# Sixteen positions of the dial: tuning a nanobody to a sixteen-residue site on ribonuclease VapC

The surface covered by this nanobody was mostly helical, with a few loop residues, and mixed hydrophobic side chains with several arginines and glutamates. It belongs to ribonuclease VapC from Alphaproteobacteria. All structures and changes in binding described here were predicted, and none was measured.

Target sequence: MTAVLDASAALAVIFGEPGEARVRRAMNAGAAMSTVNLAEVVARLARIGRSRDEIARVRESLMAGLAFIDVDESVAVEAGLAIVVTRDHGLSLGDRICLMLAKARGVPVLTADGGMAAVADGLGVTVELIR

Starting nanobody: DVQLQESGGGLVQAGGSLRLSCAASGSIDSFFIVGWWRQAPGKEREFVARILAAGITILADSVKGRFTISIDSAENTLALQMNRLKPEDTAVYYCFAWNRGDYWGQGTQVTVSS

Structure prediction before any mutation:
């Protein structure tokens, strides 16, 4: 595992958005994403009208380079505590889980969200903006 | 090692049509993403269109309604149908595939004259 993706990074690959090439490099080397961030990706696809079967196929395609990691108690606690650092930067629970999973694994986060980069030093996590 | 070969580029007048094809050394259906990118002189390579393994097609906003992407199962090729071409569509068009690695064709020139 060389990086943790948030939902925005995964969506860049799905939709061909700027920065997707950097995310594909991480996926080629073996990337991960929390199942909470997977839920965010699935929600975005559902909101634009994709069916359950279509979403399942997208998920299967992503598994070629992306491991989905369940959130354990340790990561959940750290994500809760991270609110102290992140509250003024507009980060969701999913963002905090993404950051703390990456911290626990000693790897960077890949994201399109500048708010994640802004809290990186405060949380001791490396964050790389894909665009 | 996967090889991608584009064909069908050329010179066409504005409002015209071209059909690009891309053949792969293996089954085109085995890739999780197949698609087309383009690069105009002095610009970065930009996304044009793709098909995900789920059969979902995604097109860049600049080509929606004008371009159609499909897999031709009989020919084992990825196709890009380009209609109502504009001078702004002038670029080298690259076939792209992804399955645990990026695979690029060598590109085919499309030139749209006004």
């Amino acid at each position: 595992m060389t990086a943790v993706l948030d939902a925005s990074a995964a969506l860049a690959v799905i939709f061909g958005e700027p920065g997707e090439a950097r995310v594909r490099r991480a996926m080629n080397a073996g990337a991960a994403m929390s199942t909470v961030n997977l839920a965010e990706v699935v929600a975005r696809l559902a909101r634009i009208g994709r069916s359950r079967d279509e979403i399942a196929r997208v998920r299967e395609s992503l598994m070629a380079g992306l491991a989905f990691i369940d959130v354990d108690e340790s990561v959940a606690v750290e994500a809760g505590l991270a609110i102290v650092v992140t509250r003024d930067h507009g980060l969701s629970l999913g963002d905090r889980i993404c950051l703390m999973l990456a911290k626990a694994r000693g790897v960077p986060v890949l994201t399109a969200d500048g708010g994640m980069a802004a809290v990186a030093d405060g949380l001791g996590v490396t964050v790389e903006l894909i665009r | 090692d996967v090889q991608l070969q584009e064909s069908g580029g050329g010179l066409v007048q504005a409002g015209g049509s071209l059909r690009l094809s891309c053949a792969a050394s293996g089954s085109i259906d085995s890739f999780f993403i197949v698609g087309w990118w383009r690069q105009a002189p002095g610009k970065e390579r930009e996304f044009v269109a793709r098909i995900l393994a789920a059969g979902i097609t995604i097109l860049a906003d600049s080509v929606k309604g004008r371009f159609t992407i499909s897999i031709d199962s009989a020919e084992n090729t990825l196709a890009l149908q380009m209609n109502r071409l504009k001078p702004e569509d002038t670029a080298v068009y690259y076939c792209f595939a992804w399955n645990r690695g990026d695979y690029w064709g060598q590109g085919t020139q499309v030139t749209v004259s006004s």

Numbering runs sequentially along each chain and follows no antibody scheme. At the start, the binder's CDR2 lay near target F15, R50 and R57, its CDR1 reached S61 and A64, and its CDR3 met R24, M27 and N28. A script chose the substitutions, and each variant was built on and compared with the best design so far, the incumbent. Substitutions always refer to the binder.

## F96L/G101L

In CDR3, F96 rested against target R24, and the backbone of G101 hydrogen-bonded to target N28. Changing both to leucine was predicted to be deleterious. The leucines only grazed those partners, while binder R100 took up hydrogen bonding to N28 and left target A64. Less cover for the arginine may have mattered, though the two substitutions could not be separated.

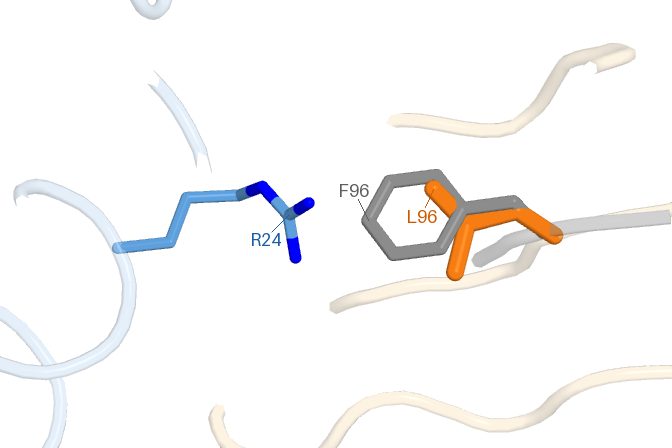
F96L beside target R24, with the old side chain in gray, the new one in orange and the target's residues in blue. Each close-up shows one of several predicted models, with close polar atoms joined by dashes; the description keeps to bonds found in a majority of the models.

## F96Y

This substitution added a hydroxyl to the ring lying against target R24. The calculation strongly disfavored it and could not place the nanobody reliably. That left no contacts to explain why so small a change cost so much, and the starting design remained the incumbent.

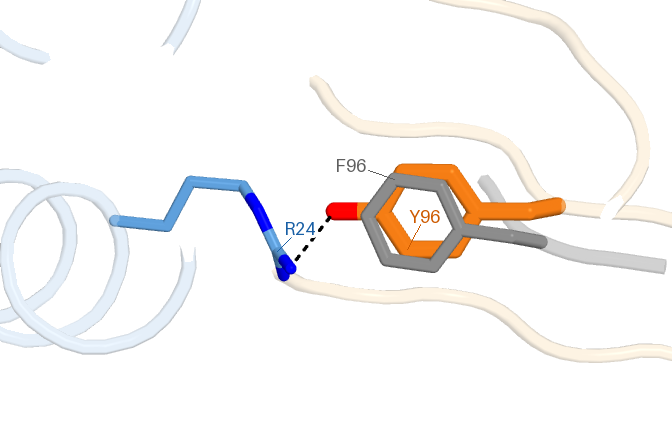
F96Y near target R24.

## A54S/G101R

A54 in CDR2 touched target R57, and G101 made its backbone hydrogen bond to target N28. The pair was predicted to be damaging. S54 kept the contact with R57, but R101 scarcely reached N28. The lost bond may have contributed, as may an extra positive charge near an arginine-rich surface.

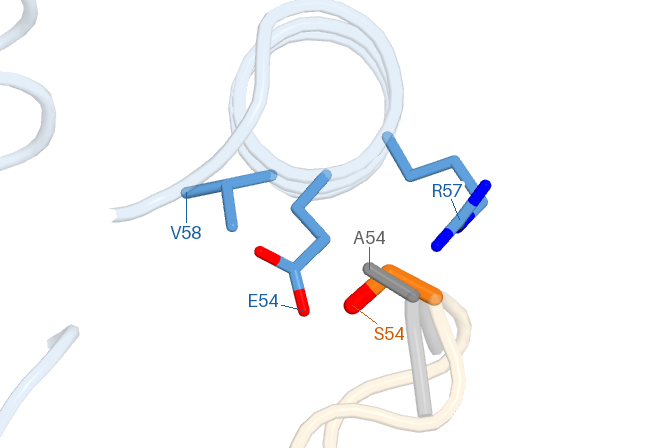
A54S with target E54, R57 and V58.

## D102F

D102 in CDR3 lay against target R24 and formed a salt bridge with it. Phenylalanine here was predicted to be severely deleterious, and no dependable model of the complex emerged. A ring can stack on arginine but cannot balance its charge, so the salt bridge was probably important.

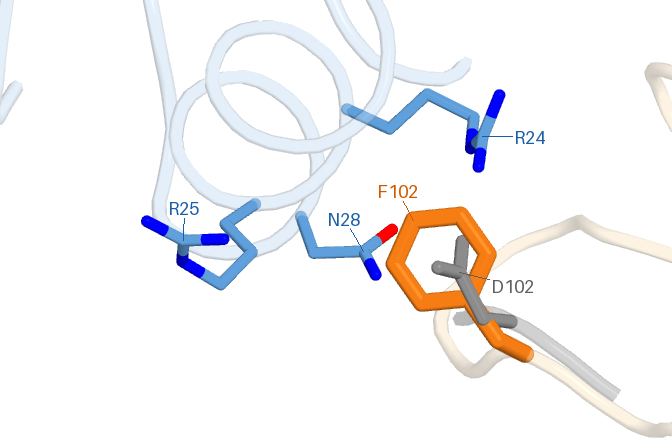
D102F near target R24, R25 and N28.

## G55D

G55 in CDR2 had no lasting contact with the target. Aspartate was predicted to be advantageous, and this variant became the incumbent. D55 formed a salt bridge with target R57, and the backbone of binder T57 gained a hydrogen bond to target R50, although binder A54 lost its contact with target R57. The likely benefit was an opposite charge for the arginine, supplied from a previously idle position.

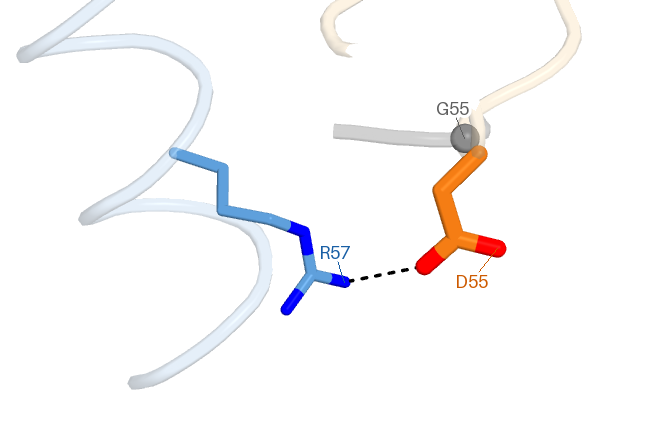
G55D beside target R57.

## F32Q/D55Q/F96Y

F32 in CDR1 lay against target S61 and A64, D55 paired with target R57, and F96 covered target R24. The calculation disfavored this combination. Q32 kept both neighbors, Q55 and Y96 hydrogen-bonded to their respective arginines, and binder D102 gained a hydrogen bond to target N28. Trading a salt bridge for a neutral hydrogen bond was a plausible cost. Tyrosine did fit into a modelled interface here, so its earlier result cannot be read as a simple lack of room.

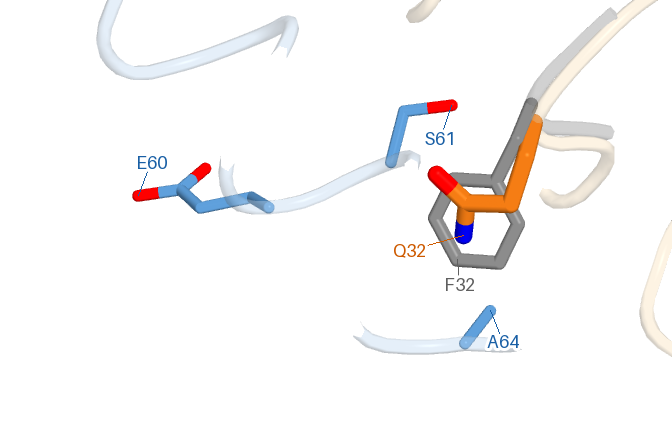
F32Q with target E60, S61 and A64.

## A53Y/I58L/G101E

In CDR2, A53 touched target R57 and I58 touched target F15, while G101 in CDR3 bonded to target N28. These substitutions were predicted to be highly damaging. Y53 merely brushed target R57, E60 and S61, whereas L58 contacted both I14 and F15. E101 largely lost N28, which bonded to the backbone of binder R100 instead. Tyrosine may have been too large to settle where alanine had sat, but no variant tested it alone.

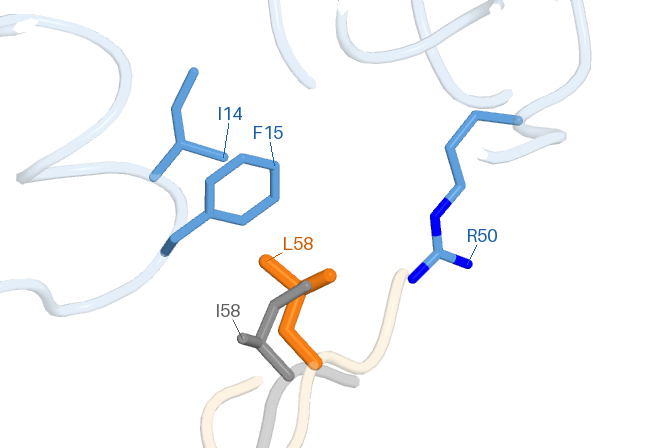
I58L with target I14, F15 and R50.

## L52I/G101A

L52 in CDR2 made only glancing contact with target I14 and V58, and G101 still held target N28. The pair was predicted to be beneficial and joined G55D in the incumbent. I52 nestled against target I14 and L62, suggesting that its branched shape suited this hydrophobic patch. A101 gave up the bond to N28, and the backbone of binder R100 took it over. That handover had also occurred in disfavored variants, so it was unlikely to explain the gain by itself.

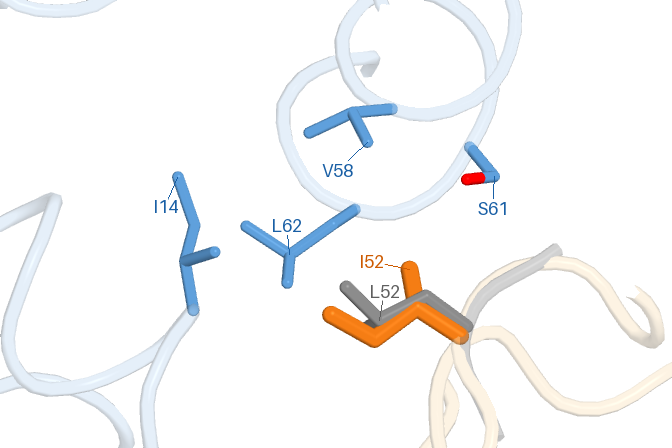
L52I among target I14, V58, S61 and L62.

## F32D/A53V/A54K

In the incumbent, F32 lay against target S61 and L62, A53 touched target R57, and A54 had no steady partner. The calculation favored this variant, and all three substitutions were carried forward. D32 kept both contacts and added a hydrogen bond to S61. V53 touched target R57 and V58 and hydrogen-bonded to R57 through its backbone. K54 found no partner, and binder I52 lost target I14. The new hydrogen bonds and the modest added bulk of valine could together account for the gain.

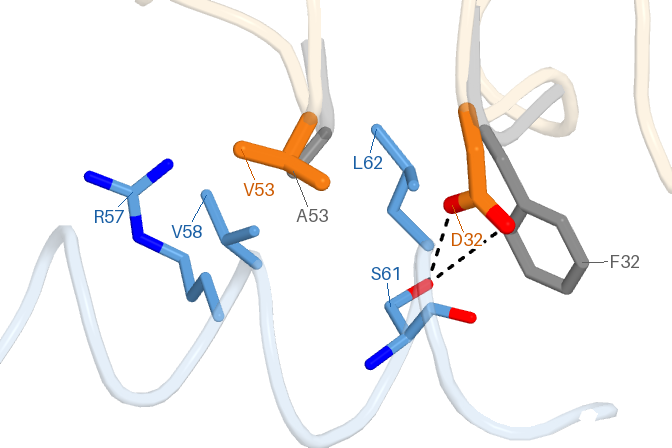
A53V and F32D with target R57, V58, S61 and L62.

## D32F/T57I/N99L

D32 hydrogen-bonded to target S61 and touched L62, T57 skimmed target R50, and N99 in CDR3 had no stable contact. Making all three hydrophobic was predicted to be deleterious. F32 contacted target V58, S61 and L62, I57 still only skimmed R50, and L99 reached target A64. Binder I33 and I52 shifted from target L62 to V13 and I14, respectively, and binder W98 also reached V13. The added nonpolar contact apparently failed to offset the lost hydrogen bond and this rearrangement.

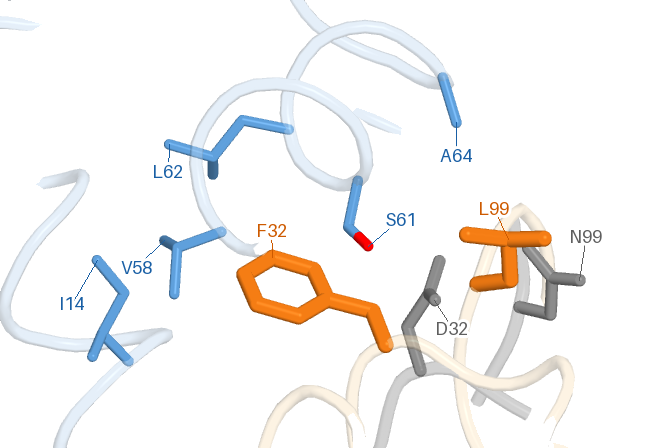
D32F and N99L with target I14, V58, S61, L62 and A64.

## D29L

D29 in CDR1 made no persistent contact with the target. Leucine was predicted to be neutral, and the incumbent stayed as it was. L29 also found no partner, which probably explains why removing a charge mattered so little.

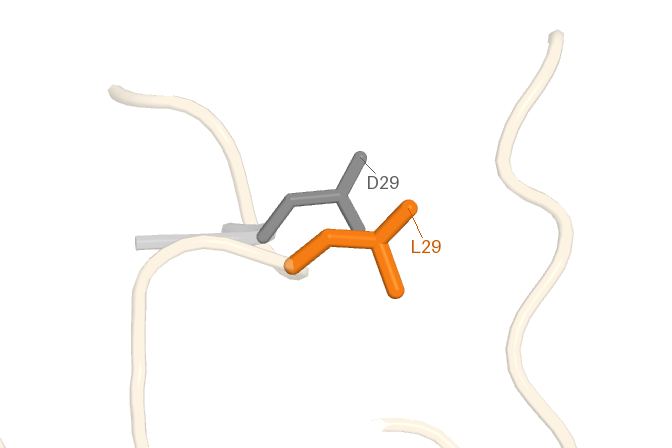
D29L, with no target residue close enough to be drawn.

## I52L/V53S/I58F

I52 touched target L62, V53 engaged target R57 and V58, and I58 sat against target I14 and F15. The calculation strongly disfavored this reworking of CDR2. L52 moved to I14, S53 exchanged its partners for a hydrogen bond to target S61, and F58 added target R50 to its contacts. Elsewhere, binder D32 lost its bond to S61 and binder W37 lost target E20. The changed shapes seemed to disturb the fit well beyond the loop.

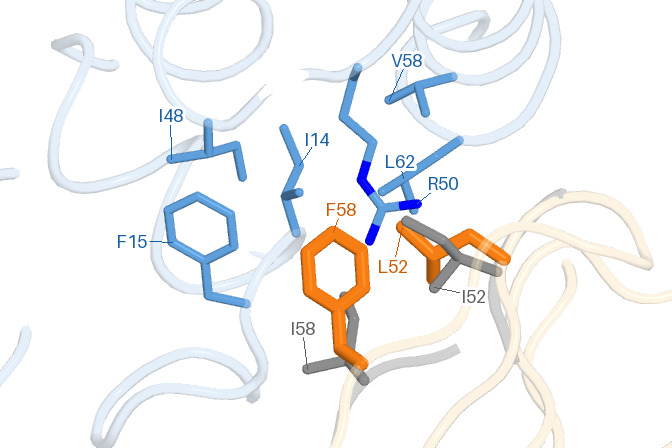
I58F and I52L with target I14, F15, I48, R50, V58 and L62.

## D32F/I58M/D102Y

D32 bonded to target S61, I58 touched target I14 and F15, and D102 formed the salt bridge to target R24. This variant was predicted to be very damaging, and its placement on the target was uncertain. The result echoed D102F, where an aromatic ring also replaced the acid, although the other two substitutions may have added to the cost.

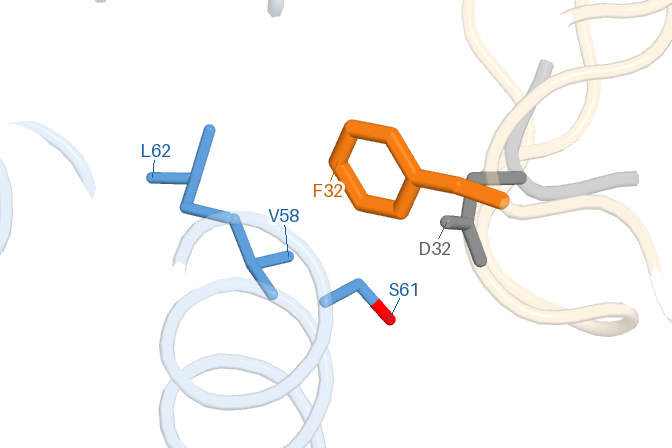
D32F near target V58, S61 and L62.

## D32L/I33Y/I52T

D32 and I33 in CDR1 and I52 in CDR2 all contacted target L62, and D32 also bonded to target S61. Replacing them was predicted to be strongly deleterious, with no trustworthy arrangement of the complex. One possible reason is that the variant removed a hydrogen-bonding group while making one neighbor of L62 bulkier and another smaller and more polar.

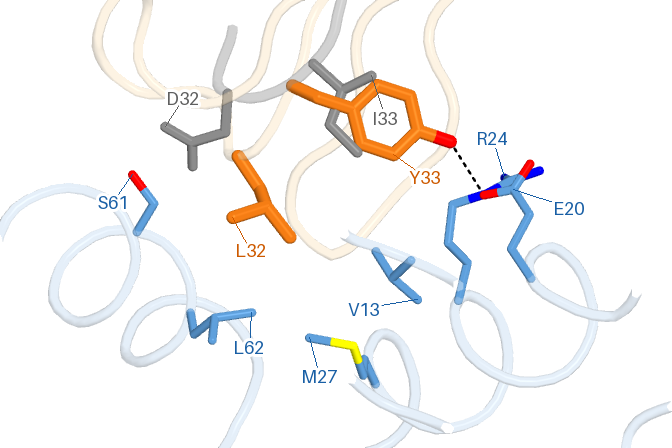
D32L and I33Y with target V13, E20, R24, M27, S61 and L62.

## F96E

The ring of F96 still lay against target R24. The calculation disfavored glutamate in its place, even though E96 formed a salt bridge with R24. Binder W98 also replaced I52 against target L62. Binder D102 already supplied this arginine with an opposite charge, so a second acid may have been worth less than the nonpolar ring it displaced.

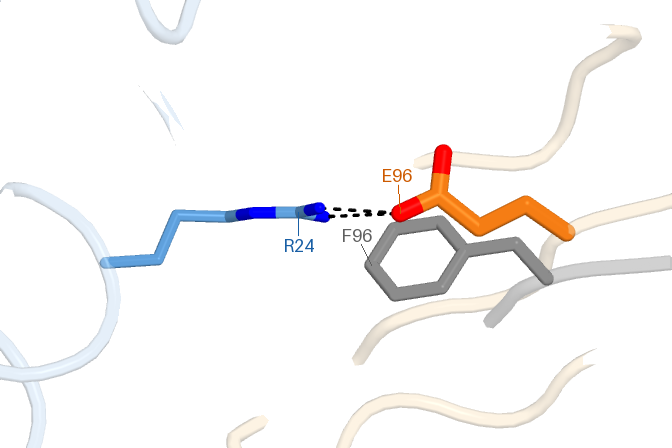
F96E beside target R24.

## I58S

I58 covered target I14 and F15. Serine was predicted to be severely damaging. S58 retained only F15, and although binder I52 reached I14 and W98 reached target L62, binder W37 lost target E20 and V53 lost its backbone bond to target R57. A small polar side chain probably left the hydrophobic patch poorly covered and let the nanobody shift.

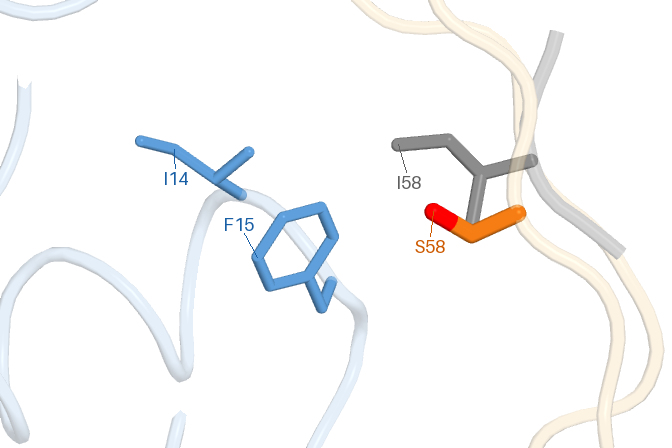
I58S with target I14 and F15.

## The final design

The best design carried F32D/L52I/A53V/A54K/G55D/G101A. It had a confidently modelled interface and was predicted to bind far better than the starting nanobody.

Final nanobody: DVQLQESGGGLVQAGGSLRLSCAASGSIDSFDIVGWWRQAPGKEREFVARIIVKDITILADSVKGRFTISIDSAENTLALQMNRLKPEDTAVYYCFAWNRADYWGQGTQVTVSS

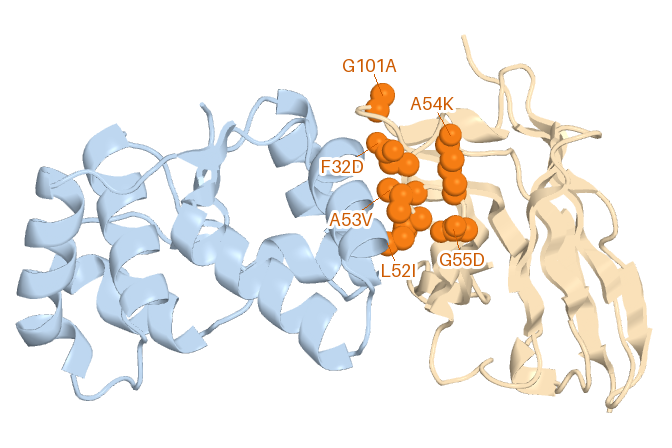
The whole final complex, with the target in pale blue, the binder in pale orange and side chains that differ from the start as orange spheres.

## What this target wants from a binder

The predictions favored an acidic partner for each of two target arginines: binder D102 for R24 and binder D55 for R57. Target R24 also did best with phenylalanine at binder position 96, since every variant carrying leucine, tyrosine or glutamate there was disfavored.

On the hydrophobic surface, the calculation preferred compact, branched side chains: binder I58 against target I14 and F15, I33 and I52 against L62, and V53 against R57 and V58. It also favored designs with binder D32 bonded to target S61. The evidence for position 58 included a single substitution, whereas that for 32, 33, 52 and 53 came only from combinations.

Binder W98 against target R24, M27 and N28, binder R50 paired with target E20, and framework W37 and F47 against target E20 and G16 completed the modelled interface, but were never varied. Binder K54 and A101 came with favored variants without showing a benefit of their own, and position 29 tolerated leucine.

The predictions argued most directly against an aromatic ring in place of D102, a small polar residue in place of I58, and trading the F96 ring for a second acid beside target R24.